Designing a minibinder for a Phytophthora infestans RXLR effector

The starting design is a 64-residue, three-helix minibinder set against an RXLR effector family protein from Phytophthora infestans. All structures and binding outcomes here come from computation, not experiment.

Target sequence: MLQAFKTVYGERALASLLYEAKGKLDPKKTAETLKSELYAEWFERRISERNFFSGAFNIQRSQATAVDKRIRGEYVNVAFQKHKLKKEATTLGIAV

Starting binder: MLDFSKFSKEDKYLFALIAFAAAGDKGRLDRLRKLGPDAVTDEDMEYANRYVDEYVRKMEKENQ

A model of the two together, with the target as the first chain:
Amino acid sequence: MLQAFKTVYGERALASLLYEAKGKLDPKKTAETLKSELYAEWFERRISERNFFSGAFNIQRSQATAVDKRIRGEYVNVAFQKHKLKKEATTLGIAV
Amino acid sequence: MLDFSKFSKEDKYLFALIAFAAAGDKGRLDRLRKLGPDAVTDEDMEYANRYVDEYVRKMEKENQ
């Protein structure tokens, strides 16, 4: 399902739709799970705050809407926590 | 618009749930959540697909 959506509409539209649907689904949080998978893919692609709009959304910063900026903010927070955990694991000598 | 002919029953269900949640269509959402993947109809898919297509078109228009 996600790959078909990405192919037809792109990752920006997918992220926006999942963001809109979050909190409206049951406790299983289906939209939250799919969103987490998308954010993990962005993290592995080294998407950061600096390159978010061009790298993840394929838009210029001047084209970003309020919703686009909220998604960037949410992703940046998630990415920060992932970097923090990775850094802590390296400091402790735990394989990641 | 997405082509649903190749979607599994579970993928159709998941797509419809997401679309109805995003639309705020609580009636359709709650019905499918209660009844599960087997309850998804062609009408559900057409509604969901139309909503998502219009959602994306509106999002792209606001970007311009």

The binder's first helix rests Phe15 on target Met1 and Phe5, and Ile18 on target Leu17 and Leu18. Its second helix reaches target Leu25 and Asp26, while its third runs along the target from Phe5 to Glu20. Each variant swaps two binder residues and is compared with the baseline, the best design so far.

1. True or false: Ala21Asp with Tyr55Phe would boost affinity? Ala21 touches target Ala21 and Leu25; Tyr55 lies against target Ser16, Leu17 and Glu20, hydrogen-bonding to the serine. True, predicted affinity goes up, and both swaps enter the baseline. Asp21 hydrogen-bonds to the backbone of target Gly23, and Phe55 keeps the ring's packing, suggesting the hydroxyl is dispensable.

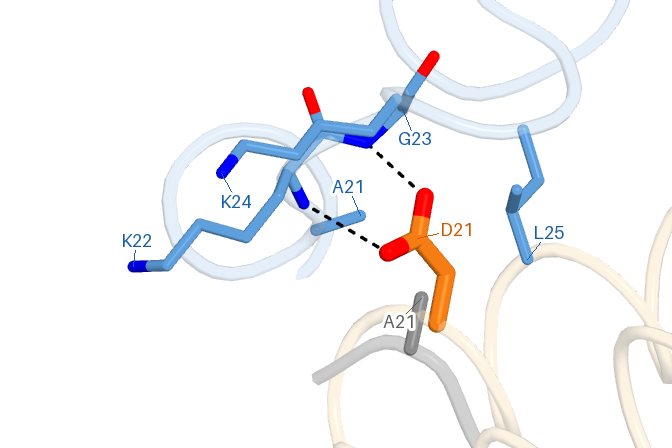
Ala21Asp beside target Ala21, Gly23 and Leu25, with the old side chain gray, the new one orange and target residues blue. Dashes in these pictures mark polar contacts in a single prediction; some don't hold up in repeat predictions, and the text doesn't count them.

2. Which way does binding move with Arg33Lys and Phe55Tyr? Arg33 forms a salt bridge with target Asp26, and Phe55 covers target Ser16, Leu17 and Glu20. Downward: predicted binding deteriorates. Tyr55 regains its hydrogen bonds, but Lys33, though still positive, lacks the salt bridge. Either swap could be responsible.

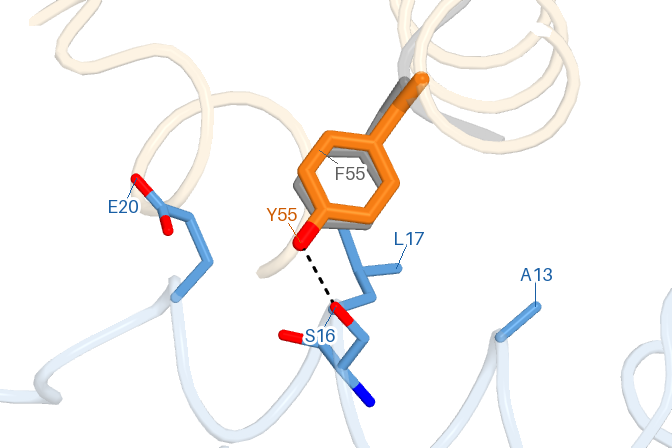
Phe55Tyr beside target Ser16, Leu17 and Glu20.

3. Do Leu14Glu and Val56Lys strengthen binding? Leu14 grazes target Thr30, and Val56 sits on target Tyr9 and Ala13. No, predicted binding gets much weaker, with no reliable bound arrangement. Both swaps replace hydrophobic side chains with charges, which are probably costly to shield from water.

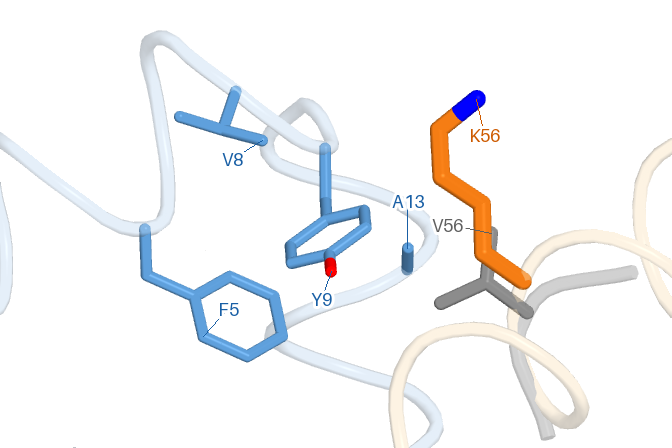
Val56Lys beside target Tyr9 and Ala13.

4. True or false: Ala22Leu with Arg33Ala would raise affinity? Ala22 nestles against target Glu20 and Ala21, while Arg33 pairs with target Asp26. False; computed affinity goes down. Leu22 reaches target Leu17 and Glu20, but Ala33 has no lasting contact and Ile18 loses target Leu18 and Leu34. The leucine may wedge the surfaces apart.

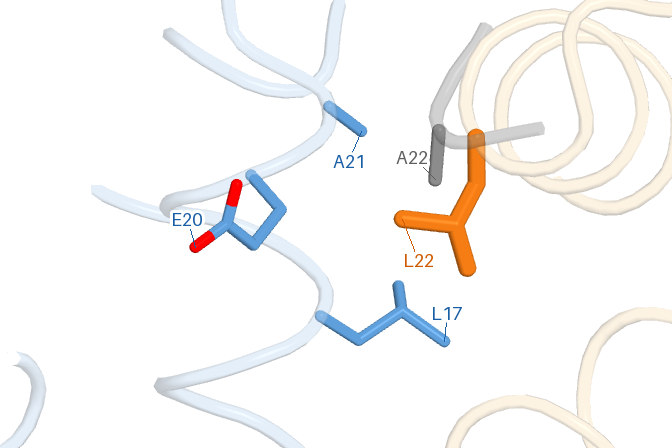
Ala22Leu beside target Leu17, Glu20 and Ala21.

5. In which direction do Asp21Ala and Ala22Leu shift binding? Asp21 bonds to the backbone of target Gly23, and Ala22 meets target Glu20 and Ala21. Sharply downward in the prediction, which leaves the binder's placement uncertain. Ala21 was tolerated at the start, so added bulk at 22 may be harder to absorb without the aspartate's bond.

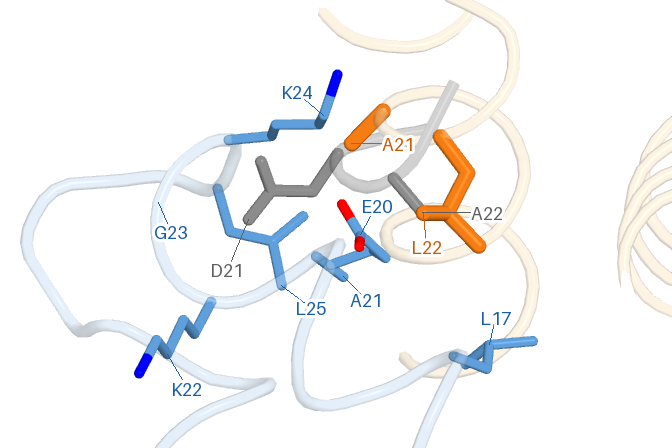
Asp21Ala and Ala22Leu beside target Glu20, Ala21 and Gly23.

6. Do Tyr51Met and Phe55Tyr tighten binding? Tyr51 brushes target Leu17 and Glu20, both also covered by Phe55. No, modelled binding gets weaker. Met51 makes no stable contact, while Tyr55 again bonds to target Ser16. Restoring that hydroxyl has now failed to help alongside different partner swaps.

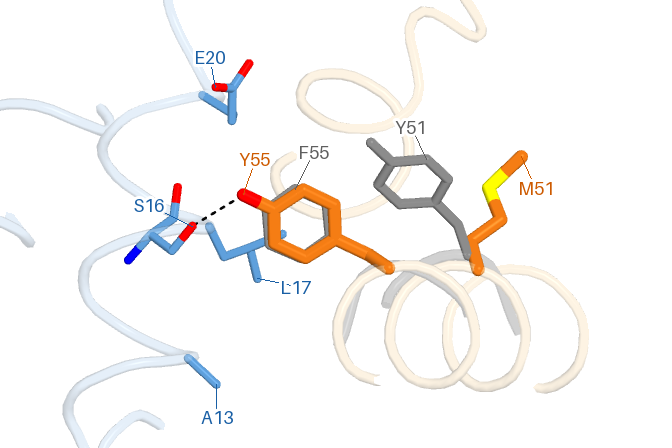
Phe55Tyr and Tyr51Met near target Ser16, Leu17 and Glu20.

7. True or false: Phe55Leu with Arg57Glu would boost affinity? Phe55 spans target Ser16, Leu17 and Glu20; Arg57 has no regular partner. False; predicted affinity falls. The binder shifts, Leu55 misses target Glu20, and Glu57 stays unengaged. Leucine may cover this patch less well than a flat ring.

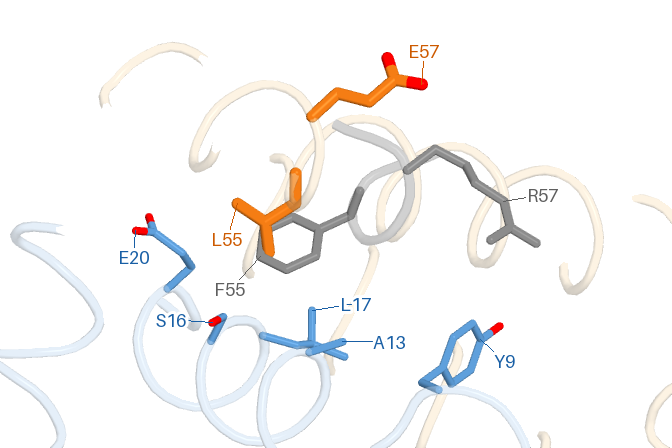
Phe55Leu and Arg57Glu, with target Ser16, Leu17 and Glu20.

8. Where does binding go with Asp21Asn and Leu29Met? Asp21 engages target Ala21 and Gly23, and Leu29 leans on target Leu25. Downward: computed binding deteriorates. Asn21 bonds to the backbone of target Leu25 instead of Gly23, and Met29 adds target Pro27. Contacts broaden, so they do not readily explain the decline.

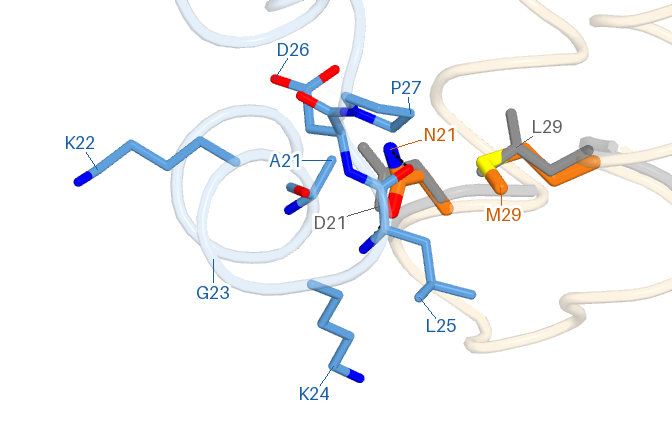
Asp21Asn and Leu29Met beside target Gly23, Leu25 and Pro27.

9. Do Leu2Lys and Met59Tyr strengthen binding? Leu2 touches target Phe5, Val8 and Tyr9; Met59 rests on target Arg12 and Ala13. No, binding is predicted to weaken. Lys2 loses target Phe5, and Tyr59 turns toward target Ser16 and Val67, bonding to target Glu20. Val56 also loses target Tyr9 and Ala13, so the new bond may not repay the lost packing.

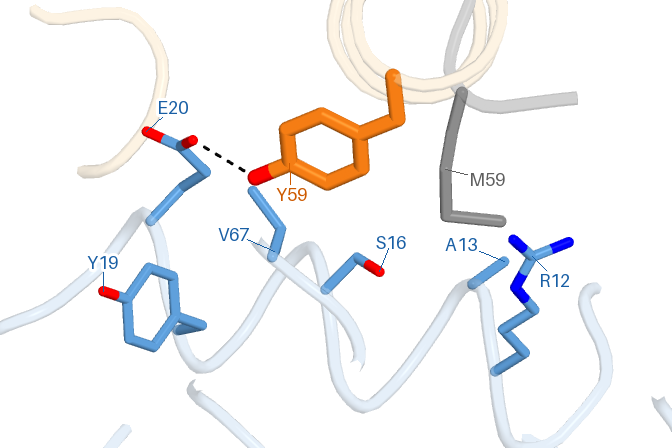
Met59Tyr among target Arg12, Ala13, Ser16, Glu20 and Val67.

10. True or false: Ile18Glu with Phe55Leu would improve affinity? Ile18 is surrounded by target Leu17, Leu18, Thr30, Ala31 and Leu34, and Phe55 covers target Ser16, Leu17 and Glu20. False; predicted affinity drops steeply, and no dependable complex emerges. Leu55 still allowed docking in variant 7, so the likelier cause is a charge in this largely hydrophobic pocket.

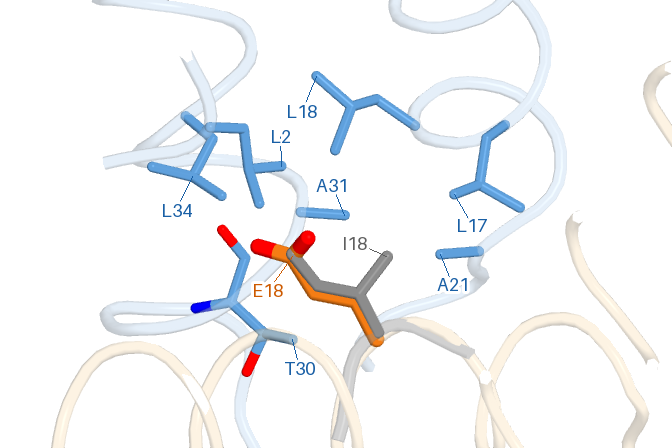
Ile18Glu, overlaid on the baseline's pose, among target Leu17, Leu18 and Leu34.

11. Which way do Asp21Tyr and Asp53Glu move binding? Asp21 contacts target Ala21 and Gly23, while Asp53 hydrogen-bonds to target Tyr9. Far downward in the model, with no convincing fit. Tyrosine may be too large beside the target's loop, though the longer acid at 53 could contribute.

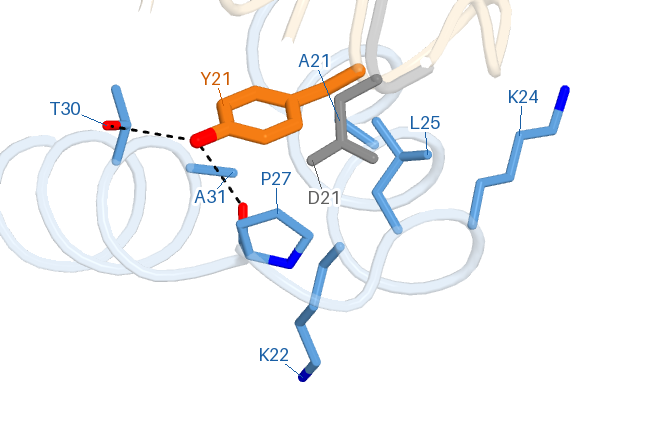
Asp21Tyr beside target Ala21, Lys24 and Leu25.

12. Do Val52Ile and Met59Glu strengthen binding? Val52 fits against target Phe5, Tyr9 and Leu17, and Met59 against target Arg12 and Ala13. No, computed binding gets weaker. Ile52 keeps the same partners, but Glu59 forms no persistent contact, even with target Arg12. Losing the methionine's packing seems the likelier cost.

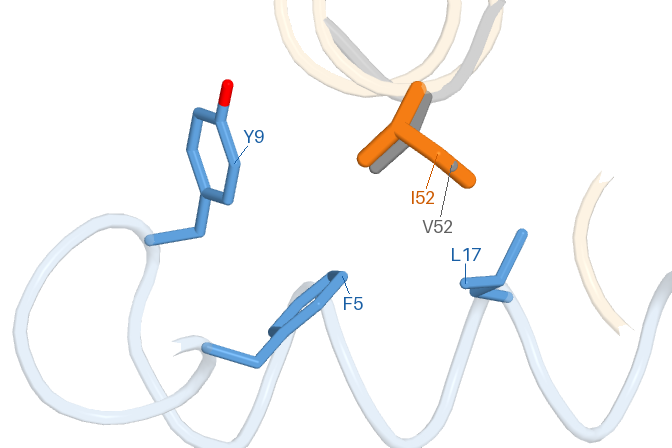
Val52Ile beside target Phe5, Tyr9 and Leu17.

13. True or false: Phe4Thr with Asp21Val would boost affinity? Phe4 has no consistent target contact; Asp21 touches target Ala21 and bonds to target Gly23. True, predicted affinity rises, and the baseline takes both swaps. Thr4 stays unengaged, Val21 meets target Ala21 and Asp26, and Leu14 gains target Met1, Thr30 and Leu34. Compact hydrophobic packing may outweigh the lost hydrogen bond.

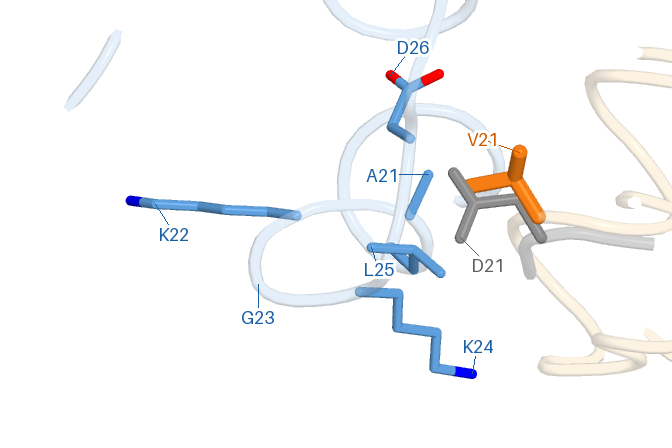
Asp21Val beside target Ala21, Gly23 and Asp26.

14. In which direction do Tyr13Phe and Val52Glu take binding? Tyr13 hydrogen-bonds to target Lys28, and Val52 contacts target Phe5, Tyr9 and Leu17. Steeply downward: the prediction settles on no trustworthy complex. A carboxylate probably suits that greasy patch poorly, though the bond to target Lys28 is also sacrificed.

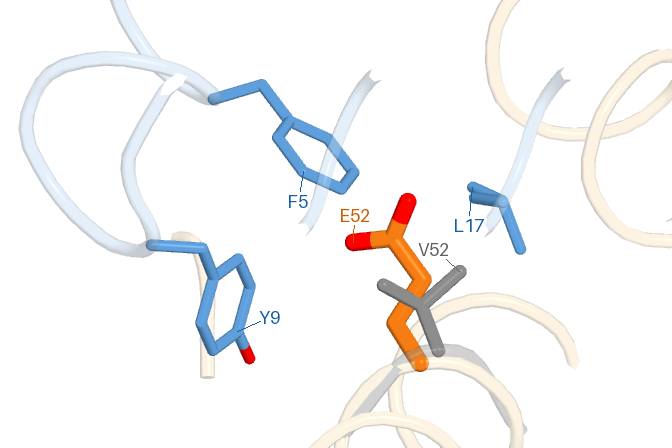
Val52Glu, overlaid on the baseline's pose, beside target Phe5, Tyr9 and Leu17.

15. Do Arg33Gln and Asp53Phe strengthen binding? Arg33 now rests on target Pro27, and Asp53 bonds to target Tyr9. Yes, predicted binding strengthens, and both swaps are kept. Gln33 lies against target Lys28 and makes a backbone hydrogen bond with it, while Phe53 only skims target Tyr9. With the salt bridge already gone, a neutral side chain may sit more comfortably beside that lysine.

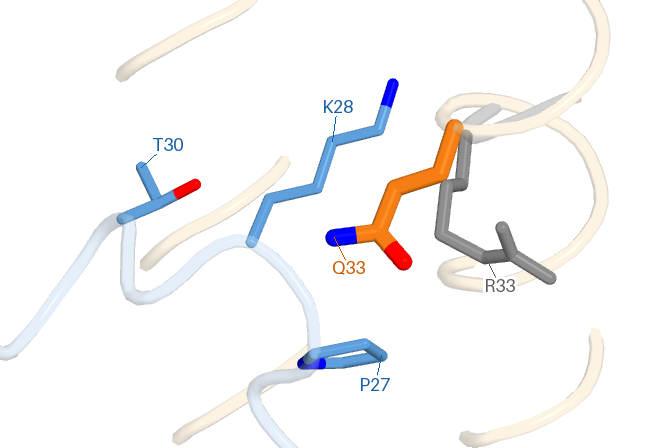
Arg33Gln beside target Pro27, Lys28 and Thr30.

16. True or false: Phe55Ser with Met59Ile would raise affinity? Phe55 covers target Ser16, Leu17 and Glu20; Met59 spans target Arg12, Ala13 and Ser16. False; modelled affinity plunges, and the docking becomes unreliable. Serine removes the ring and isoleucine shortens the reach, probably stripping away much of the third helix's packing.

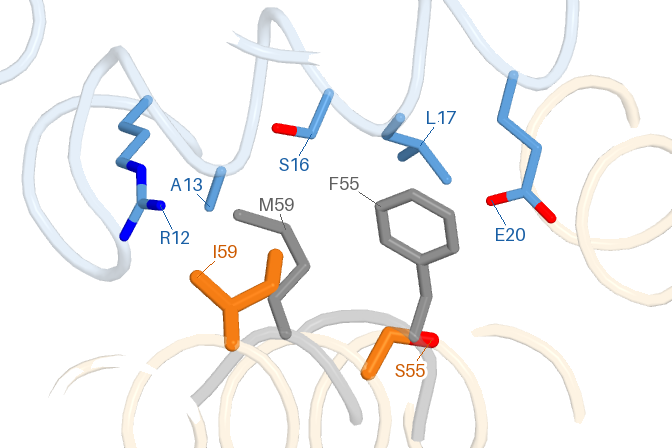
Met59Ile and Phe55Ser along target Arg12, Ala13, Ser16, Leu17 and Glu20.

17. Which way does binding move with Phe7Val and Glu60Arg? Phe7 touches target Met1 and Ala4, while Glu60 has no regular partner. Upward: predicted binding improves, and both swaps join the baseline. Val7 only brushes target Ala4, but Arg60 hydrogen-bonds to the backbone of target Tyr9. Arginine's long reach plausibly accounts for the gain.

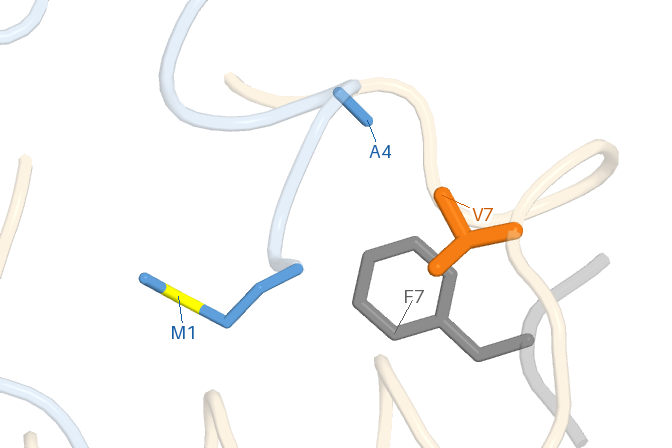
Phe7Val beside target Met1 and Ala4.

18. Do Ala22Asn and Met59Ala strengthen binding? Ala22 touches target Leu17 and makes a backbone hydrogen bond with target Lys24; Met59 rests on target Ala13. No, computed binding gets far weaker, with no credible placement. Asparagine may crowd a tight spot while alanine leaves a gap.

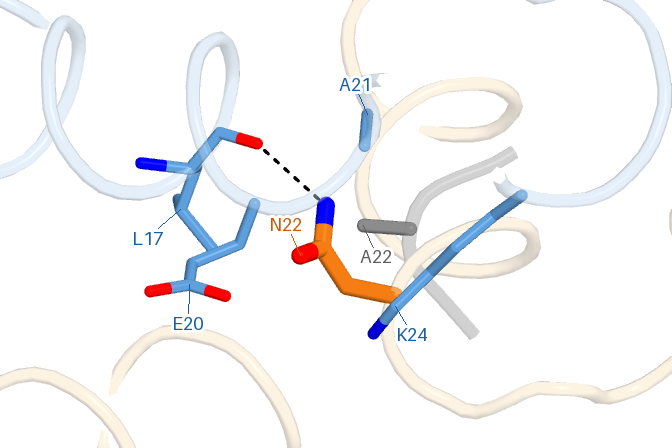
Ala22Asn beside target Leu17, Glu20, Ala21 and Lys24.

The best design is variant 17, predicted to bind far better than the start through a confidently modelled interface. It carries Phe4Thr, Phe7Val, Ala21Val, Arg33Gln, Asp53Phe, Tyr55Phe and Glu60Arg.

Final binder: MLDTSKVSKEDKYLFALIAFVAAGDKGRLDRLQKLGPDAVTDEDMEYANRYVFEFVRKMRKENQ

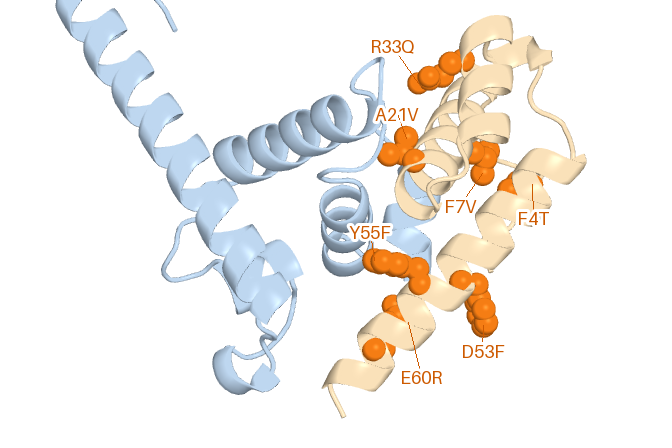
The whole final complex, with the target pale blue, the binder pale orange and side chains changed from the start as orange spheres.

What does this target want from a binder? Because the swaps came in pairs, individual preferences are inferences, but the predictions favor a hydrophobic center. Binder Ile18 meets target Leu17, Leu18 and Ala31, with Leu14 on target Leu34. Binder Phe15, Val52 and Val56 together cover target Phe5, Tyr9 and Ala13. Position 55 does best with phenylalanine across target Ser16, Leu17 and Glu20, and 59 with methionine on target Ala13. Near the target's loop, compact valine at 21 and small alanine at 22 are favored.

Polar groups suit the edges: binder Asp11 bonds to the backbone of target Leu2, Gln33 to target Lys28 and Thr30, Arg60 to the backbone of target Tyr9, and Asn63 to target Arg12. The predictions argue against charges at binder positions 14, 18, 52 and 56, a large ring at 21, anything bigger than alanine at 22, and smaller side chains at 55 or 59. They also warn against trading good packing for an extra hydrogen bond.